Designing a nanobody against ribosomal protein uS8

A surface that mixes a glycine-containing loop with strands bearing charged and hydrophobic side chains poses an awkward chemical problem. A binder has to cover the greasy groups while compensating the polar ones for the water they lose. Here that surface belongs to the small ribosomal subunit protein uS8 from Alphaproteobacteria, and the binder is a nanobody (VHH) of 121 residues.

The target sequence is: MSMSDPLGDMLTRIRNALARKKGKVVTPASKLRARVLDVLQSEGYIRGYNQVDLGDGKSEIEIELKYFEGLAAIREISRVSKPGRRVYVSAKSIPHVANGLGISILSTPKGVMADYEARKQNVGGELLCRVF

The starting nanobody is: QVQLVESGGGLVQAGGSLRLSCAASGFTSSNAVMAWYRQAPGKEREWVAAIALSPPLTRYADSVKGRFTISRDNAKNTVYLQMNSLKPEDTAVYYCNVNLIFSVLNSEQYWGQGTQVTVSA

Computed backbone of the complex, before any changes:
């Protein structure tokens, strides 16, 4: 599934890099990946990312990982909706992650956003991943 | 076996204060996140506040920020919700919840039976 799931592949690379205490990790670029990283950055889970054009319509993303006092800012991150088994939720059924201390990231008609923002805007969507 | 027992609810005038307690047993604190939820009659259950037991982190719903404080006493394995500046819209049954997180795909939630809070105008 990871070869057919570009977002899942990125999340796996992030988890592996964090387990090895690396400062950065590289993944192929895509719009969905960048939008998820925007949410991770705005929520304080990563320091940021840079997109590097390789030419020929190909790009990479370099993700700068975040640690606080020796501990990764991302404690756990997992894929929820996958190609071949999509998961959608309404605004009223968006689950809380870690009793509200974590977040879900959703793809909605109004953009890719954290669960609390989707609830505030009263939109549902595809439940992409969970972060704590 | 996990058990959660809420107490401290009651009737209070608007502007007053209450302190809810949730006595917990049957789990270790290292992987637990405890929270308060509330449900008014005819409404959906609403998340109020959460606290991780290790390391200690807290978050609050916007509707209660600055008025409510969640805290814990590890020696008693008890979580508290201090509710100040109460409003009639805070009237609800308040439920304690623990989420035992083994992994992002493997967690268990347990609920208390609830304690009634009524805020009169």
């Amino acid at each position: 599934m990871s070869m057919s799931d570009p977002l899942g592949d990125m999340l796996t690379r992030i988890r592996n890099a964090l387990a090895r205490k690396k400062g950065k990790v590289v993944t192929p670029a895509s719009k969905l990946r960048a939008r998820v990283l925007d949410v991770l950055q705005s929520e304080g889970y990563i320091r940021g990312y840079n997109q590097v054009d390789l030419g020929d319509g190909k790009s990479e993303i370099e993700i700068e990982l975040k640690y606080f006092e020796g501990l990764a800012a991302i404690r756990e991150i997992s894929r929820v909706s996958k190609p071949g088994r999509r998961v959608y939720v309404s605004a009223k059924s968006i689950p809380h992650v870690a009793n509200g201390l974590g977040i879900s990231i959703l793809s909605t008609p109004k953009g890719v956003m954290a669960d609390y923002e989707a609830r505030k805007q009263n939109v549902g969507g595809e439940l992409l991943c969970r972060v704590f | 076996q996990v058990q959660l027992v809420e107490s401290g609810g009651g009737l209070v005038q608007a502007g007053g204060s209450l302190r809810l307690s949730c006595a917990a047993s049957g789990f270790t604190s290292s992987n637990a996140v405890m929270a308060w939820y509330r449900q008014a009659p005819g409404k959906e259950r609403e998340w109020v506040a959460a606290i991780a037991l290790s390391p200690p982190l807290t978050r609050y719903a916007d509707s209660v920020k600055g008025r409510f404080t969640i805290s814990r006493d590890n020696a008693k394995n008890t979580v508290y919700l201090q509710m100040n500046s109460l409003k009639p819209e805070d009237t609800a049954v308040y439920y304690c919840n623990v989420n035992l997180i083994f992994s992002v795909l493997n967690s268990e939630q347990y609920w208390g039976q609830g304690t009634q809070v009524t805020v009169s105008a």

Every binding outcome here comes from a prediction of the interface, and the structures too are computed rather than measured. Numbering is sequential along each chain and follows no antibody scheme. The starting nanobody is the current lead at the outset, and it cannot be placed reliably on the target.

The first design makes the change A50K in the binder's CDR2, and predicted affinity decreases. A methyl group gives way to a long, positively charged side chain, but neither version has a dependable pose, so no contact explains the loss.

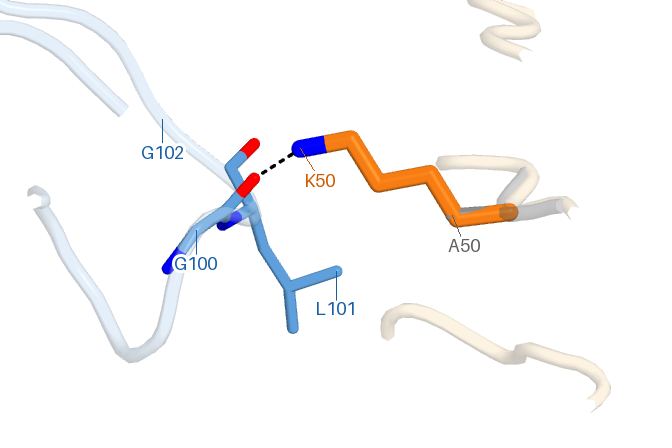
A50K near target G100, L101 and G102, with the old binder laid onto the new pose, the old side chain in gray, the new one in orange and target residues in blue. Each close-up shows one of several predicted models, with close polar atoms joined by dashes; some don't hold up in repeat predictions, and the text doesn't count them.

With L57F, also in CDR2, predicted affinity decreases. The side chain stays hydrophobic but becomes larger and aromatic. The binder's placement is uncertain before and after, which leaves the cause open.

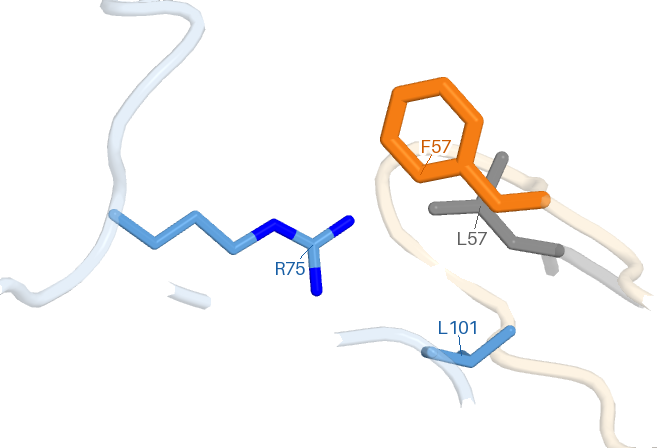
L57F, shown with target R75 and L101.

The next design combines A50F in CDR2 with S103L and L105I in CDR3, and predicted affinity decreases. Two positions gain hydrophobic bulk and a third changes its branching. No reliable pose emerges, and the loss cannot be assigned to any one change.

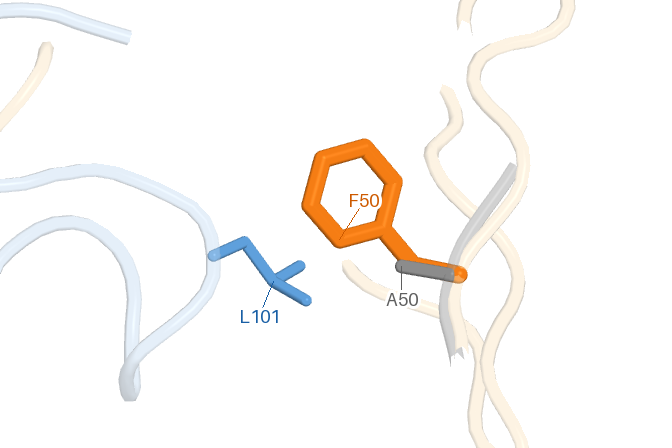
A50F beside target L101, with the old binder laid onto the new pose.

I51Y in CDR2 decreases predicted affinity. It exchanges a branched aliphatic side chain for a phenol ring, but the complex is too uncertain to show why that matters.

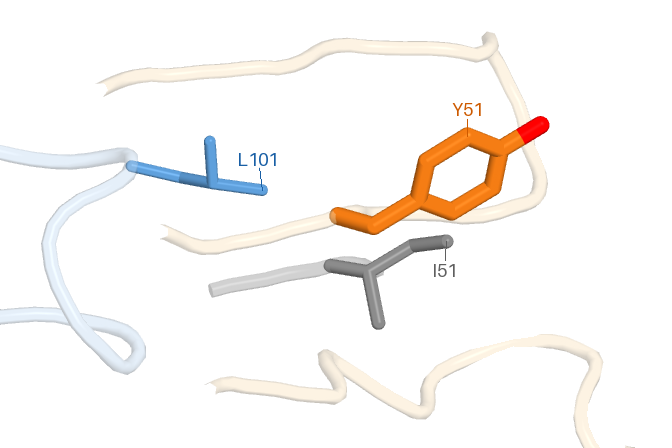
I51Y, shown with target L101.

In CDR3, N97I brings a decrease in predicted affinity. Isoleucine lacks the hydrogen-bonding amide of asparagine, although neither design is placed well enough to identify a lost bond.

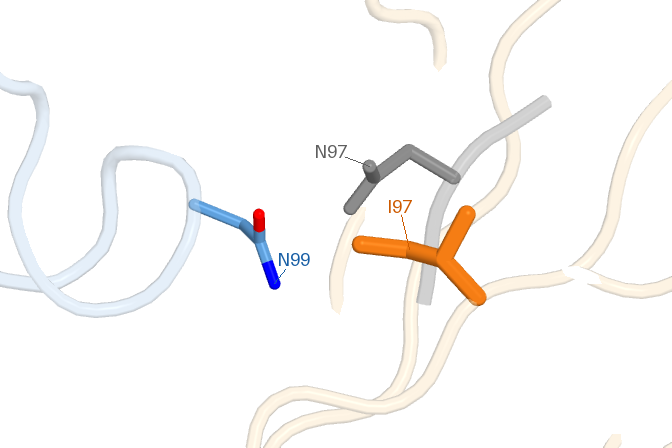
Binder change N97I, shown with target N99.

V33L lengthens a CDR1 side chain by one carbon, and predicted affinity decreases. Again there are no trustworthy contacts to compare. The starting nanobody remains the current lead.

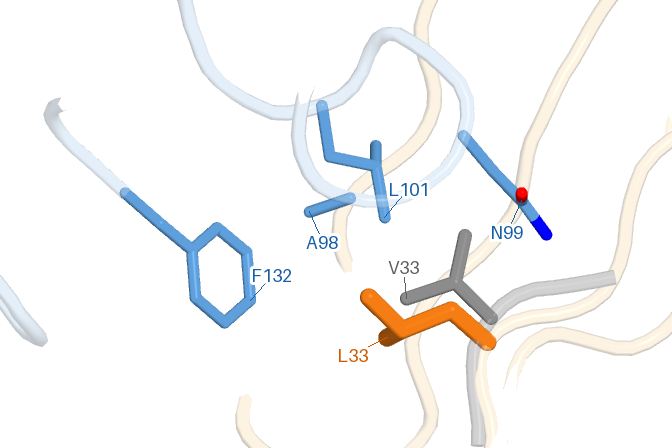
V33L, shown with target A98, N99, L101 and F132.

V104L makes the same substitution in CDR3, and predicted affinity increases. The binder now adopts a well-defined pose, with L104 resting against target E76. The extra reach of leucine may let it meet the nonpolar stem of that glutamate. This design becomes the current lead.

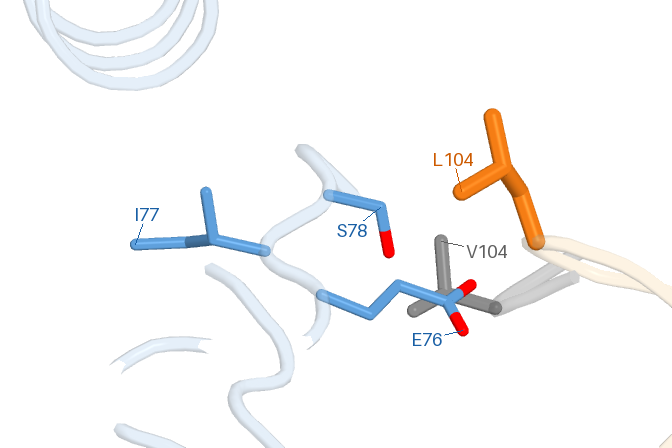
V104L, shown with target E76, I77 and S78.

On that background, N97Q decreases predicted affinity sharply. In the current lead, binder N97 forms a hydrogen bond with N99 in the target loop, whereas the glutamine variant has no reliable pose. Glutamine keeps the amide but carries it one carbon farther out. Together with N97I, this suggests that both the polar group and its exact reach matter.

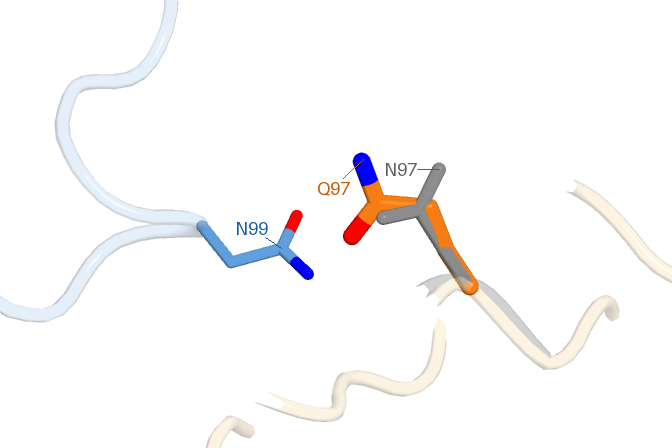
N97Q beside target N99, with the variant laid onto the earlier design's pose.

A50S in CDR2 produces a large decrease in predicted affinity. Binder A50 sits against target L101 in the current lead, and with serine the pose becomes uncertain. A hydroxyl is probably poorly accommodated beside that leucine. Lysine also fared worse here, as did the design containing phenylalanine, so the position appears to suit something both small and nonpolar.

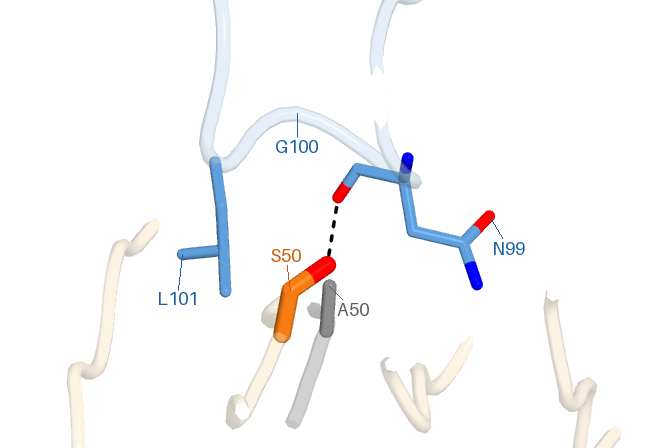
A50S, shown with target N99, G100 and L101.

S103D in CDR3 leaves predicted affinity essentially unchanged. Serine and aspartate each only graze target E76, so the added negative charge may be too exposed to solvent to matter. The change is not kept.

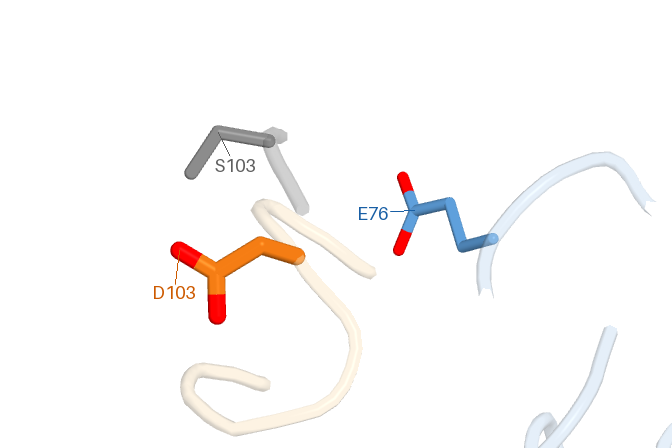
S103D, shown with target E76.

With N99E in the binder's CDR3, predicted affinity increases. The original asparagine lies against target N99, which happens to share its number. Glutamate contacts both A98 and N99 of the target and forms a hydrogen bond to the backbone of the latter. Its longer side chain plausibly brings a good acceptor within reach of the loop. Elsewhere, binder L57 gains contact with target L101. N99E joins V104L in the current lead.

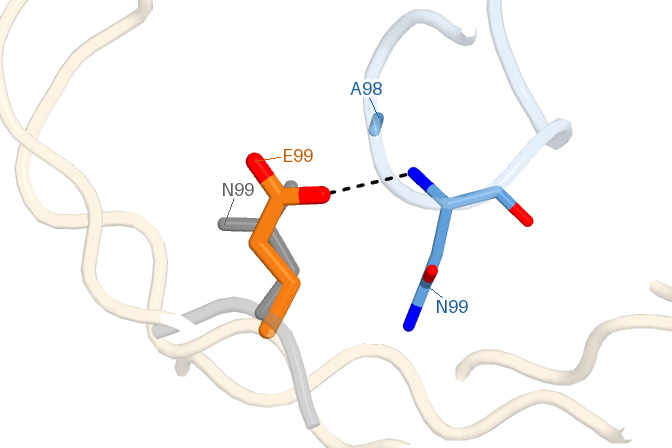
Binder change N99E, shown with target A98 and N99.

The next design carries A52L in CDR2, and predicted affinity holds about level. Alanine only brushes target L101, while leucine reaches target F132. Binder L104 also gains contact with F132, but binder L57 loses its contact with target L101. The gains and the loss may offset one another, and the current lead keeps A52.

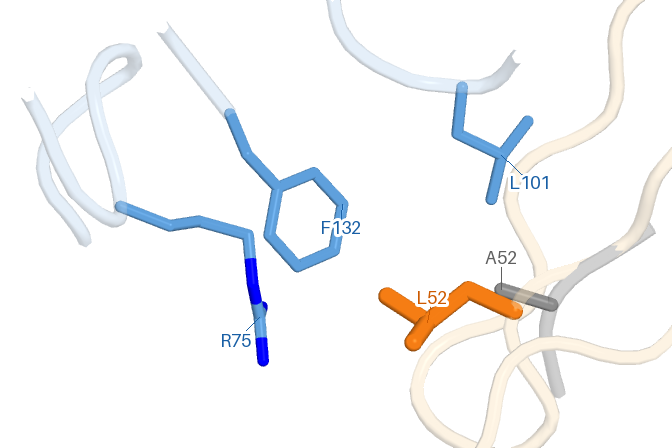
A52L, shown with target R75, L101 and F132.

P55E, in the same loop, increases predicted affinity. Proline makes only marginal contact with target R75, whereas glutamate forms a salt bridge with it. Charge pairing is the likely explanation, though removing proline may also free the backbone. In the binder framework, E44 gains contact with target K92. The change is carried into the current lead.

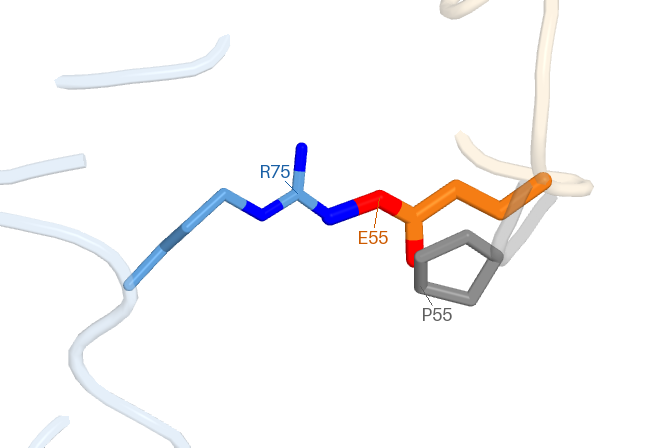
P55E, shown with target R75.

Three CDR3 changes, S103T, L104W and E108V, come together in one design, and predicted affinity increases. Beforehand, binder L104 lies against target E76, and its backbone forms hydrogen bonds with target E76 and R130. W104 gives up those bonds but spreads across target E76, S78, V97, R130, V131 and F132, with a hydrogen bond to S78. A broad indole ring with a polar NH seems well suited to this mixed surface.

In the same design, T103 loses the faint contact that serine had with target E76, and position 108 has no consistent target contact before or after. Binder L57 gains contact with target F132, and binder R59 gains hydrogen bonds to the backbone of target G100 and G102. The contacts change most around W104, but no design isolates it, so the credit belongs to the combination. All three changes enter the current lead.

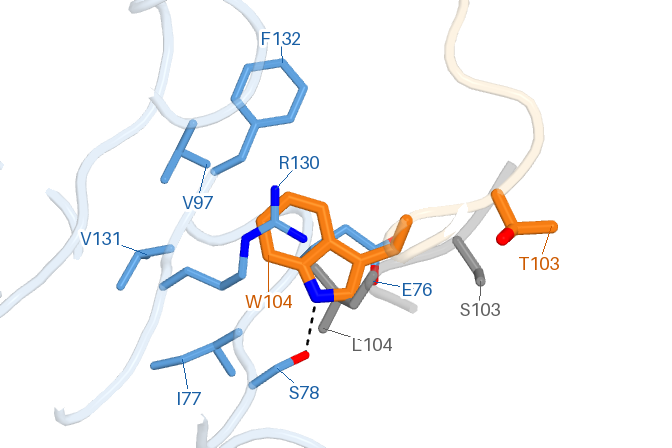
L104W and S103T, shown with target E76, I77, S78, V97, R130, V131 and F132.

After T58S in CDR2, predicted affinity is about the same. Both residues only skim target L101, which suggests that the threonine methyl contributes little. The current lead stays as it is.

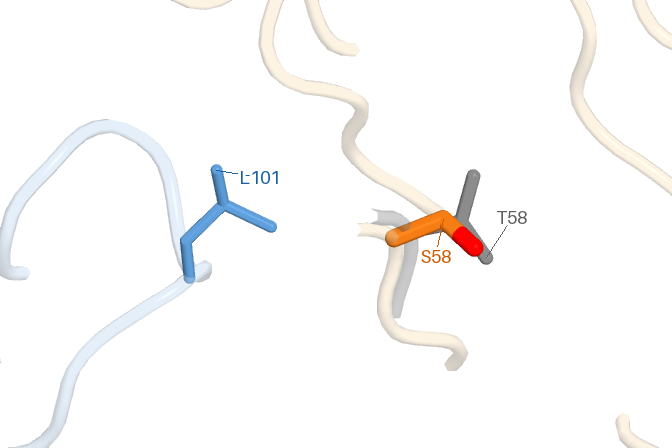
T58S, shown with target L101.

The best design overall carries P55E, N99E, S103T, V104W and E108V, with position 104 reached by way of leucine. Its predicted affinity is far higher than that of the starting nanobody, and its interface is modelled with confidence.

Its sequence is: QVQLVESGGGLVQAGGSLRLSCAASGFTSSNAVMAWYRQAPGKEREWVAAIALSEPLTRYADSVKGRFTISRDNAKNTVYLQMNSLKPEDTAVYYCNVELIFTWLNSVQYWGQGTQVTVSA

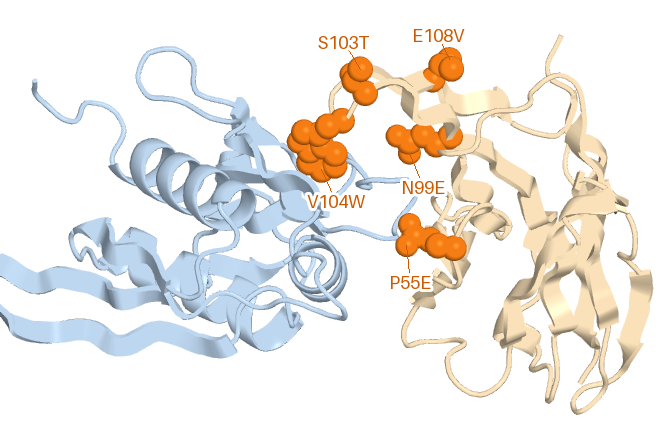
The whole final complex, with the target in pale blue, the binder in pale orange and the side chains that differ from the start as orange spheres.

The predictions favor a binder that meets the target loop with precisely placed polar groups. Binder Y37 and N97 form hydrogen bonds with target N99, binder W47 and E99 bond to its backbone, and binder R59 bonds to the backbone of target G100 and G102. Nonpolar contacts surround this network, with binder V33, A50 and L57 against target L101, binder A35 against target N99 and binder I101 against target A98.

On the target strands, the favored design places a large aromatic residue capable of hydrogen bonding at binder position 104, with the neighboring L105 against target R130. Acidic side chains at binder positions 55 and 44 form salt bridges with target R75 and K92, respectively. The single changes tried at binder positions 52, 58 and 103 make little difference. What the predictions disfavor most is disturbing the fit around target N99 and L101, so binder position 50 is best kept small and nonpolar, and position 97 is best left as asparagine, without a longer amide or a hydrophobic substitute.